Biochemist: The target is a viral nucleoside diphosphate kinase-like domain-containing protein.

Target sequence: MNLQEFLKESLGKKCDWIFTVIKPGFLNRAEDIIKLFEQYGWEVMQTRPKRLTLAEAKKLYAVHKKEDFYDALCDYMSSGESLAIKFRKPNCTDVFREADAIKDLVRKKWGESDMRNVLHSSDSFVHMEEESPIYF

Starting minibinder: GLDEWITADQVLFVAQRLRDQAREVGSPEGLAAFRAAREEIKKAKRYTIRRALQLLEPIWSAVMRAARELARRQ

Structural biologist: All structures and outcomes here are computed, and none is confirmed by experiment.

Biochemist: What do the binder mutations Q21R and K45E do?

Structural biologist: They are expected to help, so this mutant becomes the template for further mutations. Position 21 in helix 1 keeps touching target F6, loop position 45 has no lasting target contact either way, and binder Q16 loses its hydrogen bond to target E129. These contacts don't explain the gain.

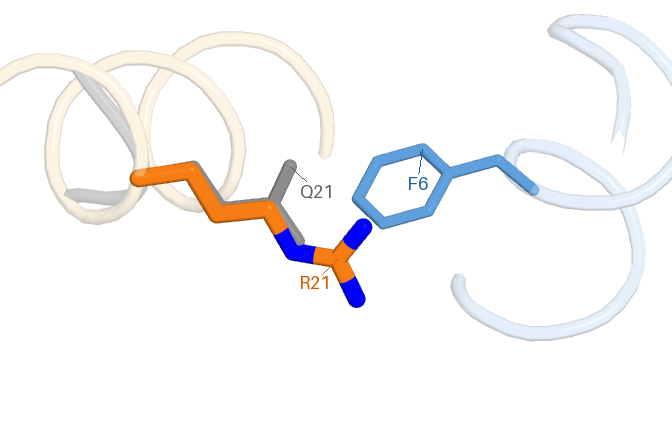
Q21R beside target F6, with the old side chain gray, the new one orange and the target blue. Throughout, dashed lines are the polar contacts of just the one model drawn; only those that persist from model to model count as bonds in the text.

Biochemist: What about I6M with L18G?

Structural biologist: That should hurt badly. In the template, strand residue I6 lies against target L11, and L18 in helix 1 against target F6; the mutant cannot be placed reliably. Glycine may uncover F6 and loosen the helix, but neither mutation is isolated.

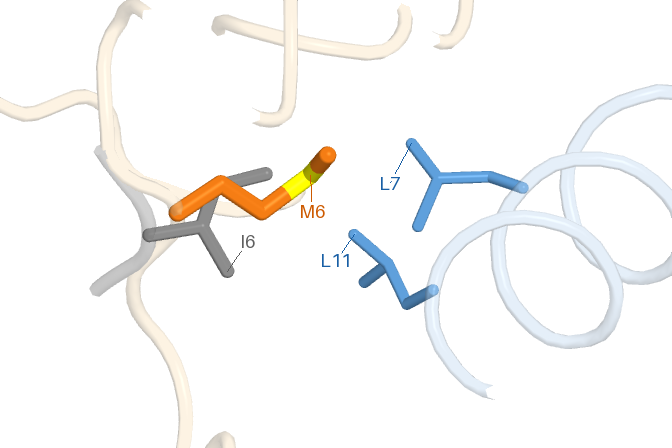
I6M overlaid on the template's pose, with target L7 and L11.

Biochemist: And V14N with E57L?

Structural biologist: The pair is expected to hurt severely. Binder V14 nestles among target F6, L7 and S10, and binder E57 meets target L3, but the mutant's placement is uncertain. Polar asparagine plausibly suits valine's largely greasy niche poorly, though E57L may contribute.

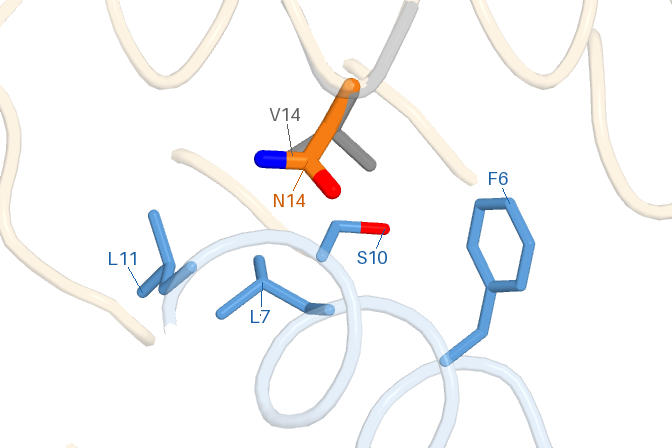
V14N overlaid on the template's pose, with target F6, L7, S10 and L11.

Biochemist: How do Q10E and L53M fare?

Structural biologist: They are predicted to hurt. Position 10 still touches target L11. In helix 3, methionine keeps leucine's contacts with target L3 and Q4 but misses L7, which binder V14 also loses. Poorer coverage of that hydrophobic residue may outweigh new contacts around target F125.

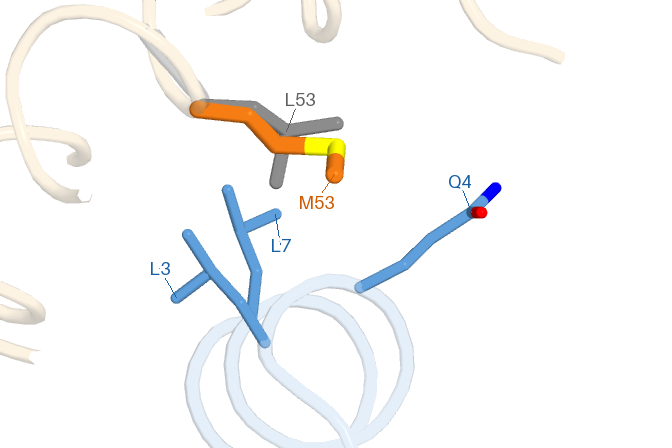
L53M with target L3, Q4 and L7.

Biochemist: What happens with V14I and L53F?

Structural biologist: Expect them to hurt greatly. Isoleucine trades target L7 for L11, which binder Q10 loses, while phenylalanine keeps leucine's partners. The added bulk may shift the fit between the helices.

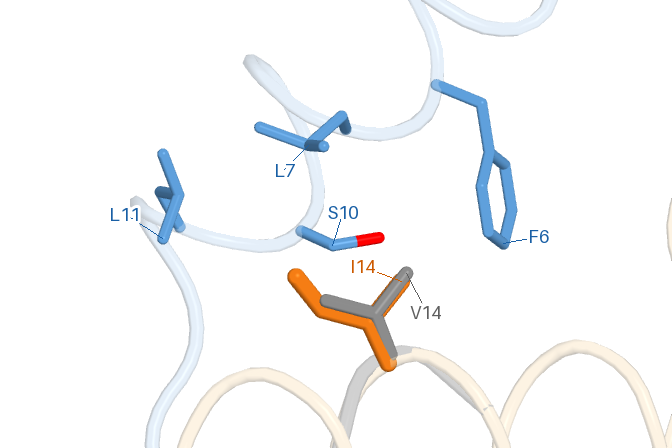
V14I with target F6, L7, S10 and L11.

Biochemist: And Q16M with R38K?

Structural biologist: They are expected to help, and both enter the template. Where glutamine has no stable partner, methionine rests on target F125 and E129, plausibly because its flexible, nonpolar chain suits the aromatic ring. Position 38 in helix 2 now grazes target E129, and binder D9 gains contacts with target S124 and F125, including a backbone hydrogen bond. Neither mutation can take sole credit.

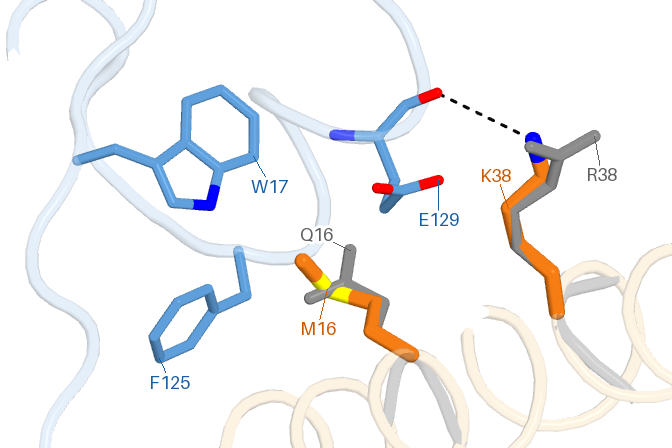
Q16M and R38K with target W17, F125 and E129.

Biochemist: What does D9L do alone?

Structural biologist: It is predicted to hurt badly. This helix 1 aspartate touches target S124 and F125 and hydrogen-bonds to the backbone of target F125 and V126. Leucine merely touches V126. Its side chain cannot accept hydrogen bonds, which probably explains the loss.

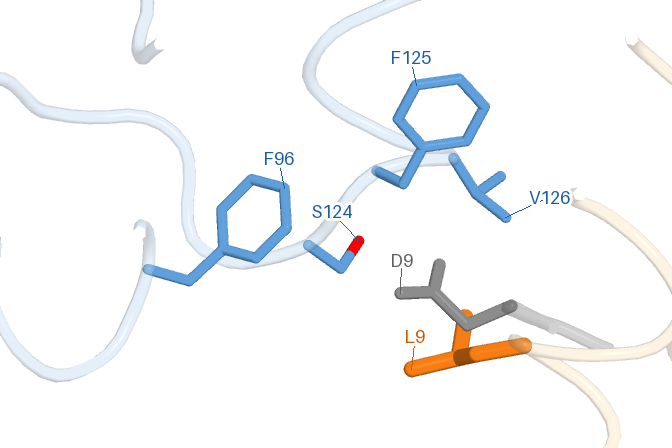
D9L with target F96, S124, F125 and V126.

Biochemist: And K42M?

Structural biologist: It should hurt a great deal. Both side chains reach from helix 2 to target V126 and E130, but only lysine forms a salt bridge with E130. The charge appears to be what matters.

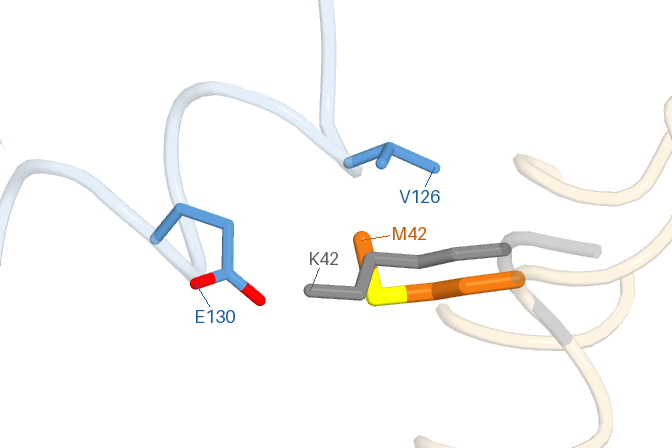
K42M with target V126 and E130.

Biochemist: How about L18Y with K38H?

Structural biologist: They are expected to hurt severely. The template's L18 meets target F6 and its K38 brushes target E129, while the mutant has no dependable pose. Tyrosine may be too large or polar beside F6, although histidine could share the blame.

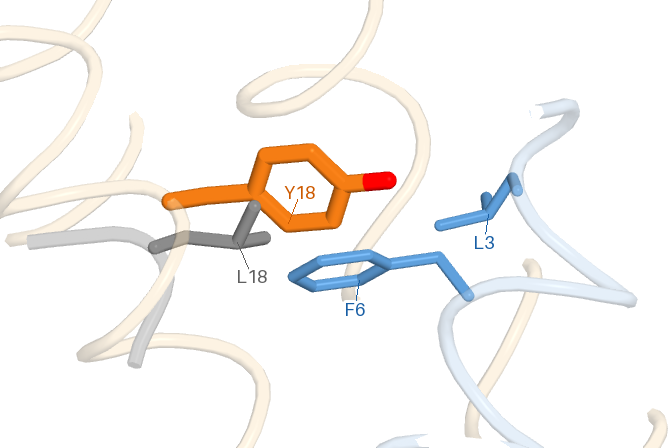
L18Y with target L3 and F6.

Biochemist: What comes of F34V?

Structural biologist: It is expected to help and joins the template. Phenylalanine in helix 2 only skims target E129, and valine has no lasting target contact. Binder I49 now reaches target L7, binder K38 forms a salt bridge with target E129, and binder K42 leaves target V126. Perhaps the smaller residue lets the helices settle differently.

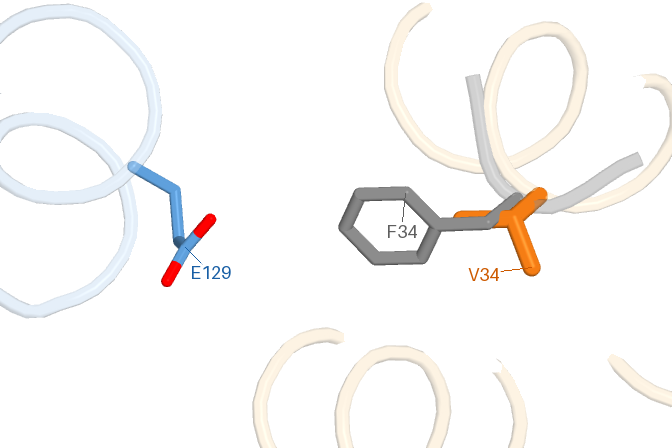
F34V with target E129.

Biochemist: And L12M with K38A?

Structural biologist: Little change is expected, so the template stays. Position 12 keeps target F125 and V126 but loses E129, and alanine removes position 38's salt bridge to that glutamate. This bridge looks dispensable.

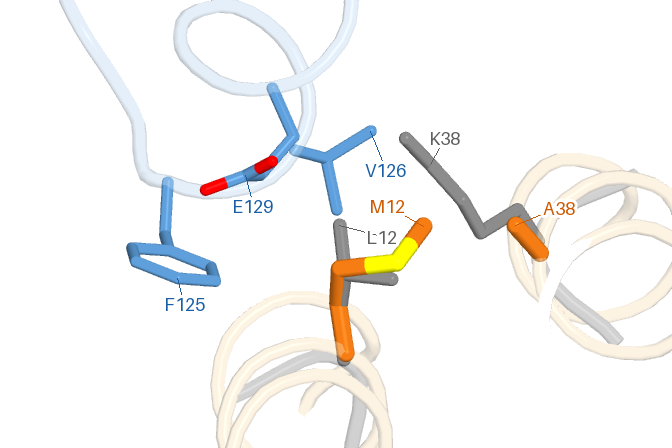
L12M and K38A with target F125, V126 and E129.

Biochemist: What about L53Q?

Structural biologist: It should neither help nor hurt. Glutamine gives up target L3 but retains Q4 and L7, suggesting that this position need not be strictly hydrophobic.

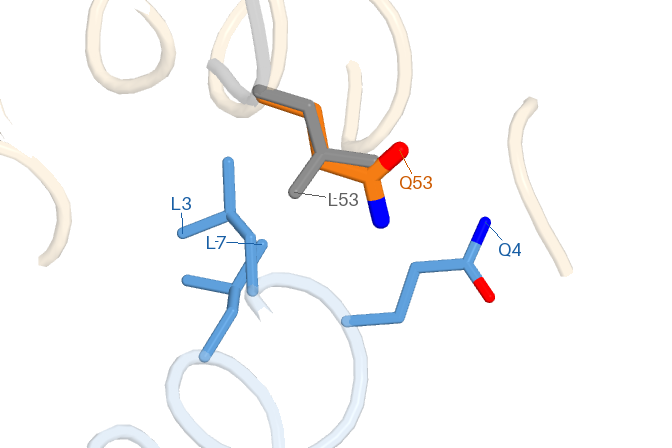
L53Q with target L3, Q4 and L7.

Biochemist: How do I49K and W60Y compare?

Structural biologist: They are predicted to be about neutral. Both sit in helix 3. Lysine still touches target L7, presumably through its carbon chain. Tyrosine keeps target N2 and L3, loses F6, and replaces packing against M1 with a hydrogen bond to its backbone, which may compensate.

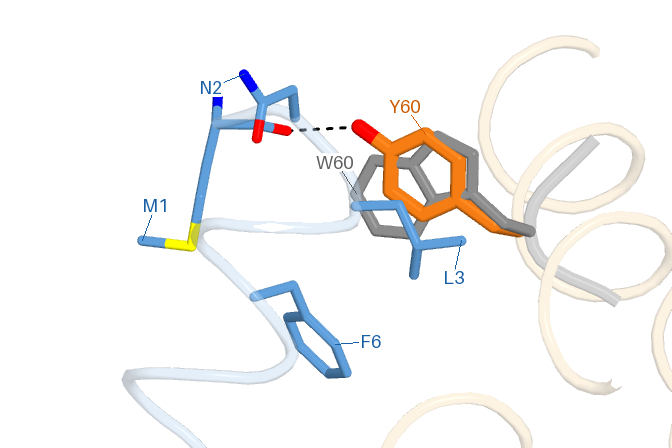
W60Y with target M1, N2, L3 and F6.

Biochemist: And F13Y with R21W?

Structural biologist: This mutant is expected to hurt. Tyrosine retains phenylalanine's contacts with target K13, K14, C15 and F125, and tryptophan reaches target F6, which binder R21 no longer steadily touches. The contacts leave the decline unexplained.

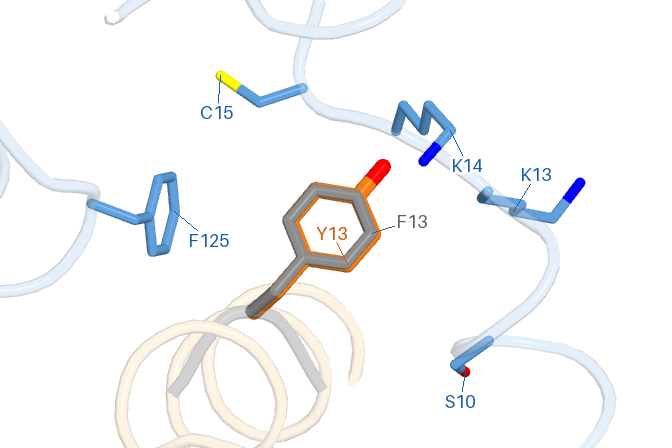
F13Y with target S10, K13, K14, C15 and F125.

Biochemist: What do R19W and L53V do?

Structural biologist: They should make little difference. Position 19 in helix 1 loses its salt bridge to target E129, and the shorter valine keeps target L3 while losing Q4 and L7. Neither loss seems critical in this template.

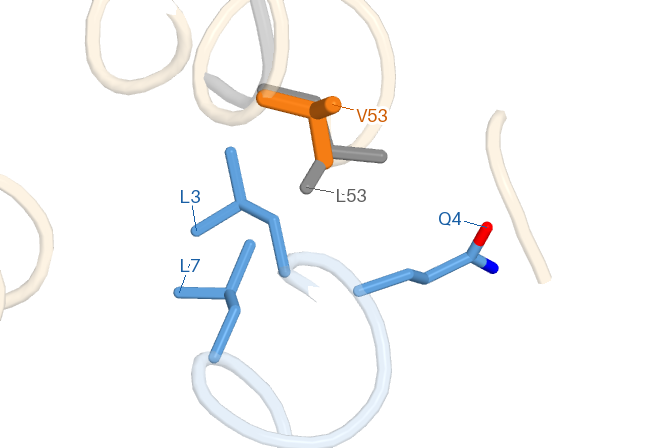
L53V with target L3, Q4 and L7.

Biochemist: And L56R?

Structural biologist: It is expected to hurt sharply. Leucine in helix 3 lies against target L3, whereas arginine finds no stable partner, and binder R19 loses its bridge to target E129. A long, charged side chain probably fits this nonpolar spot poorly.

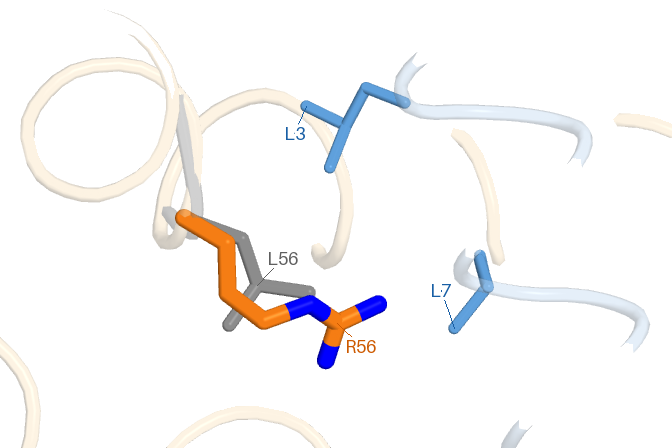
L56R with target L3 and L7.

Biochemist: What about K38L with E57R?

Structural biologist: Together they should hurt greatly. Position 38 loses its bridge to target E129, while position 57 still meets target L3. Binder D9 shifts toward target V126, losing target S124 and the hydrogen bond to F125's backbone. Since the mutant containing K38A tolerates losing the bridge, the disturbance at D9 is the likelier cause.

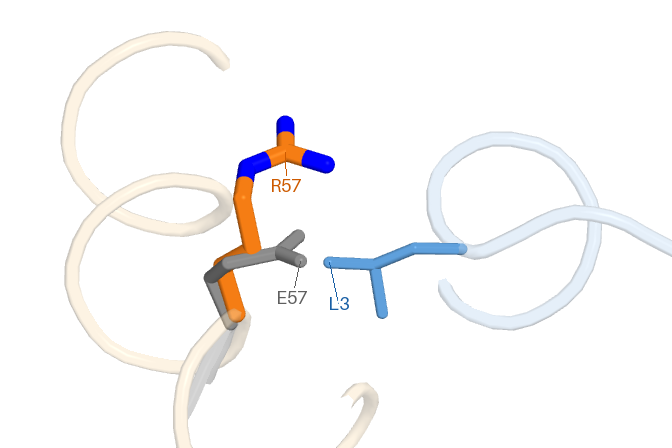
E57R with target L3.

Biochemist: How do F13L and K42R fare?

Structural biologist: They are predicted to hurt badly. Leucine keeps target F125 but loses the target's K13, K14 and C15 loop, while arginine preserves the bridge to target E130. That points to the missing aromatic ring, without ruling out K42R.

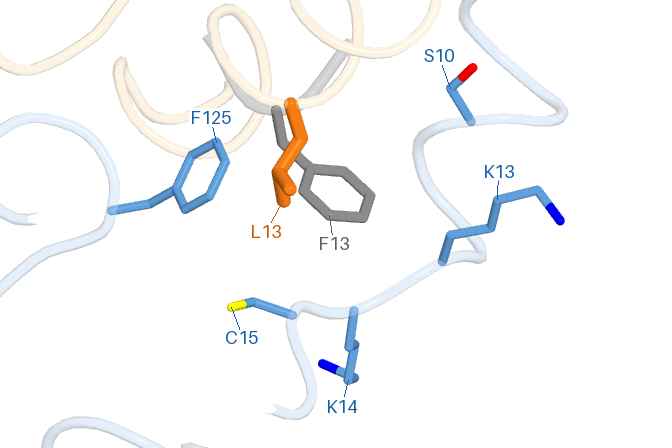
F13L with target S10, K13, K14, C15 and F125.

Biochemist: And E57K?

Structural biologist: No real change is expected. Glutamate rests against target L3 and lysine only brushes it, so the sign of the charge here seems unimportant.

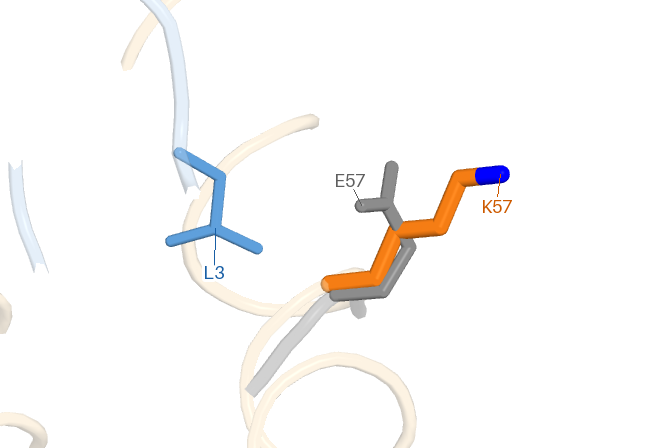
E57K with target L3.

Biochemist: Which design is best overall?

Structural biologist: The template carrying Q16M, Q21R, F34V, R38K and K45E, whose predicted interface is confident and far better than the starting one.

Final sequence: GLDEWITADQVLFVAMRLRDRAREVGSPEGLAAVRAAKEEIKKAERYTIRRALQLLEPIWSAVMRAARELARRQ

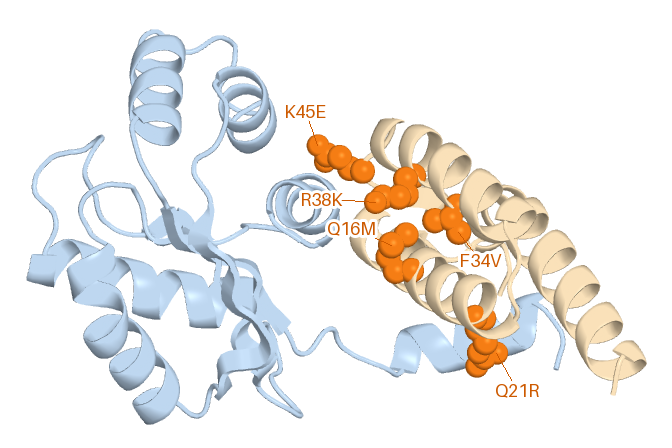
The final complex, with the target pale blue, the binder pale orange and side chains that differ from the start as orange spheres.

Biochemist: What does this target want from a binder?

Structural biologist: The predictions favor covering two patches. Along the target helix bearing L3, F6, L7 and L11, they favor modest nonpolar side chains: binder L56 and, judging from paired mutations, V14 and L18. Around target F125, they favor binder D9 for backbone hydrogen bonds and a positive binder K42 opposite target E130. Binder M16 against F125 and an aromatic binder F13 reaching the neighboring loop probably contribute too. Just off the interface, valine is preferred to phenylalanine at binder position 34.

Avoid replacing the binder's D9 or K42 with hydrophobic residues, or putting arginine at 56, and be wary of changing size or polarity at 13, 14 and 18. Binder positions 12, 19, 38, 49, 53, 57 and 60 accept some substitutions, though mutants containing L53M, L53F, or K38L with E57R are expected to hurt.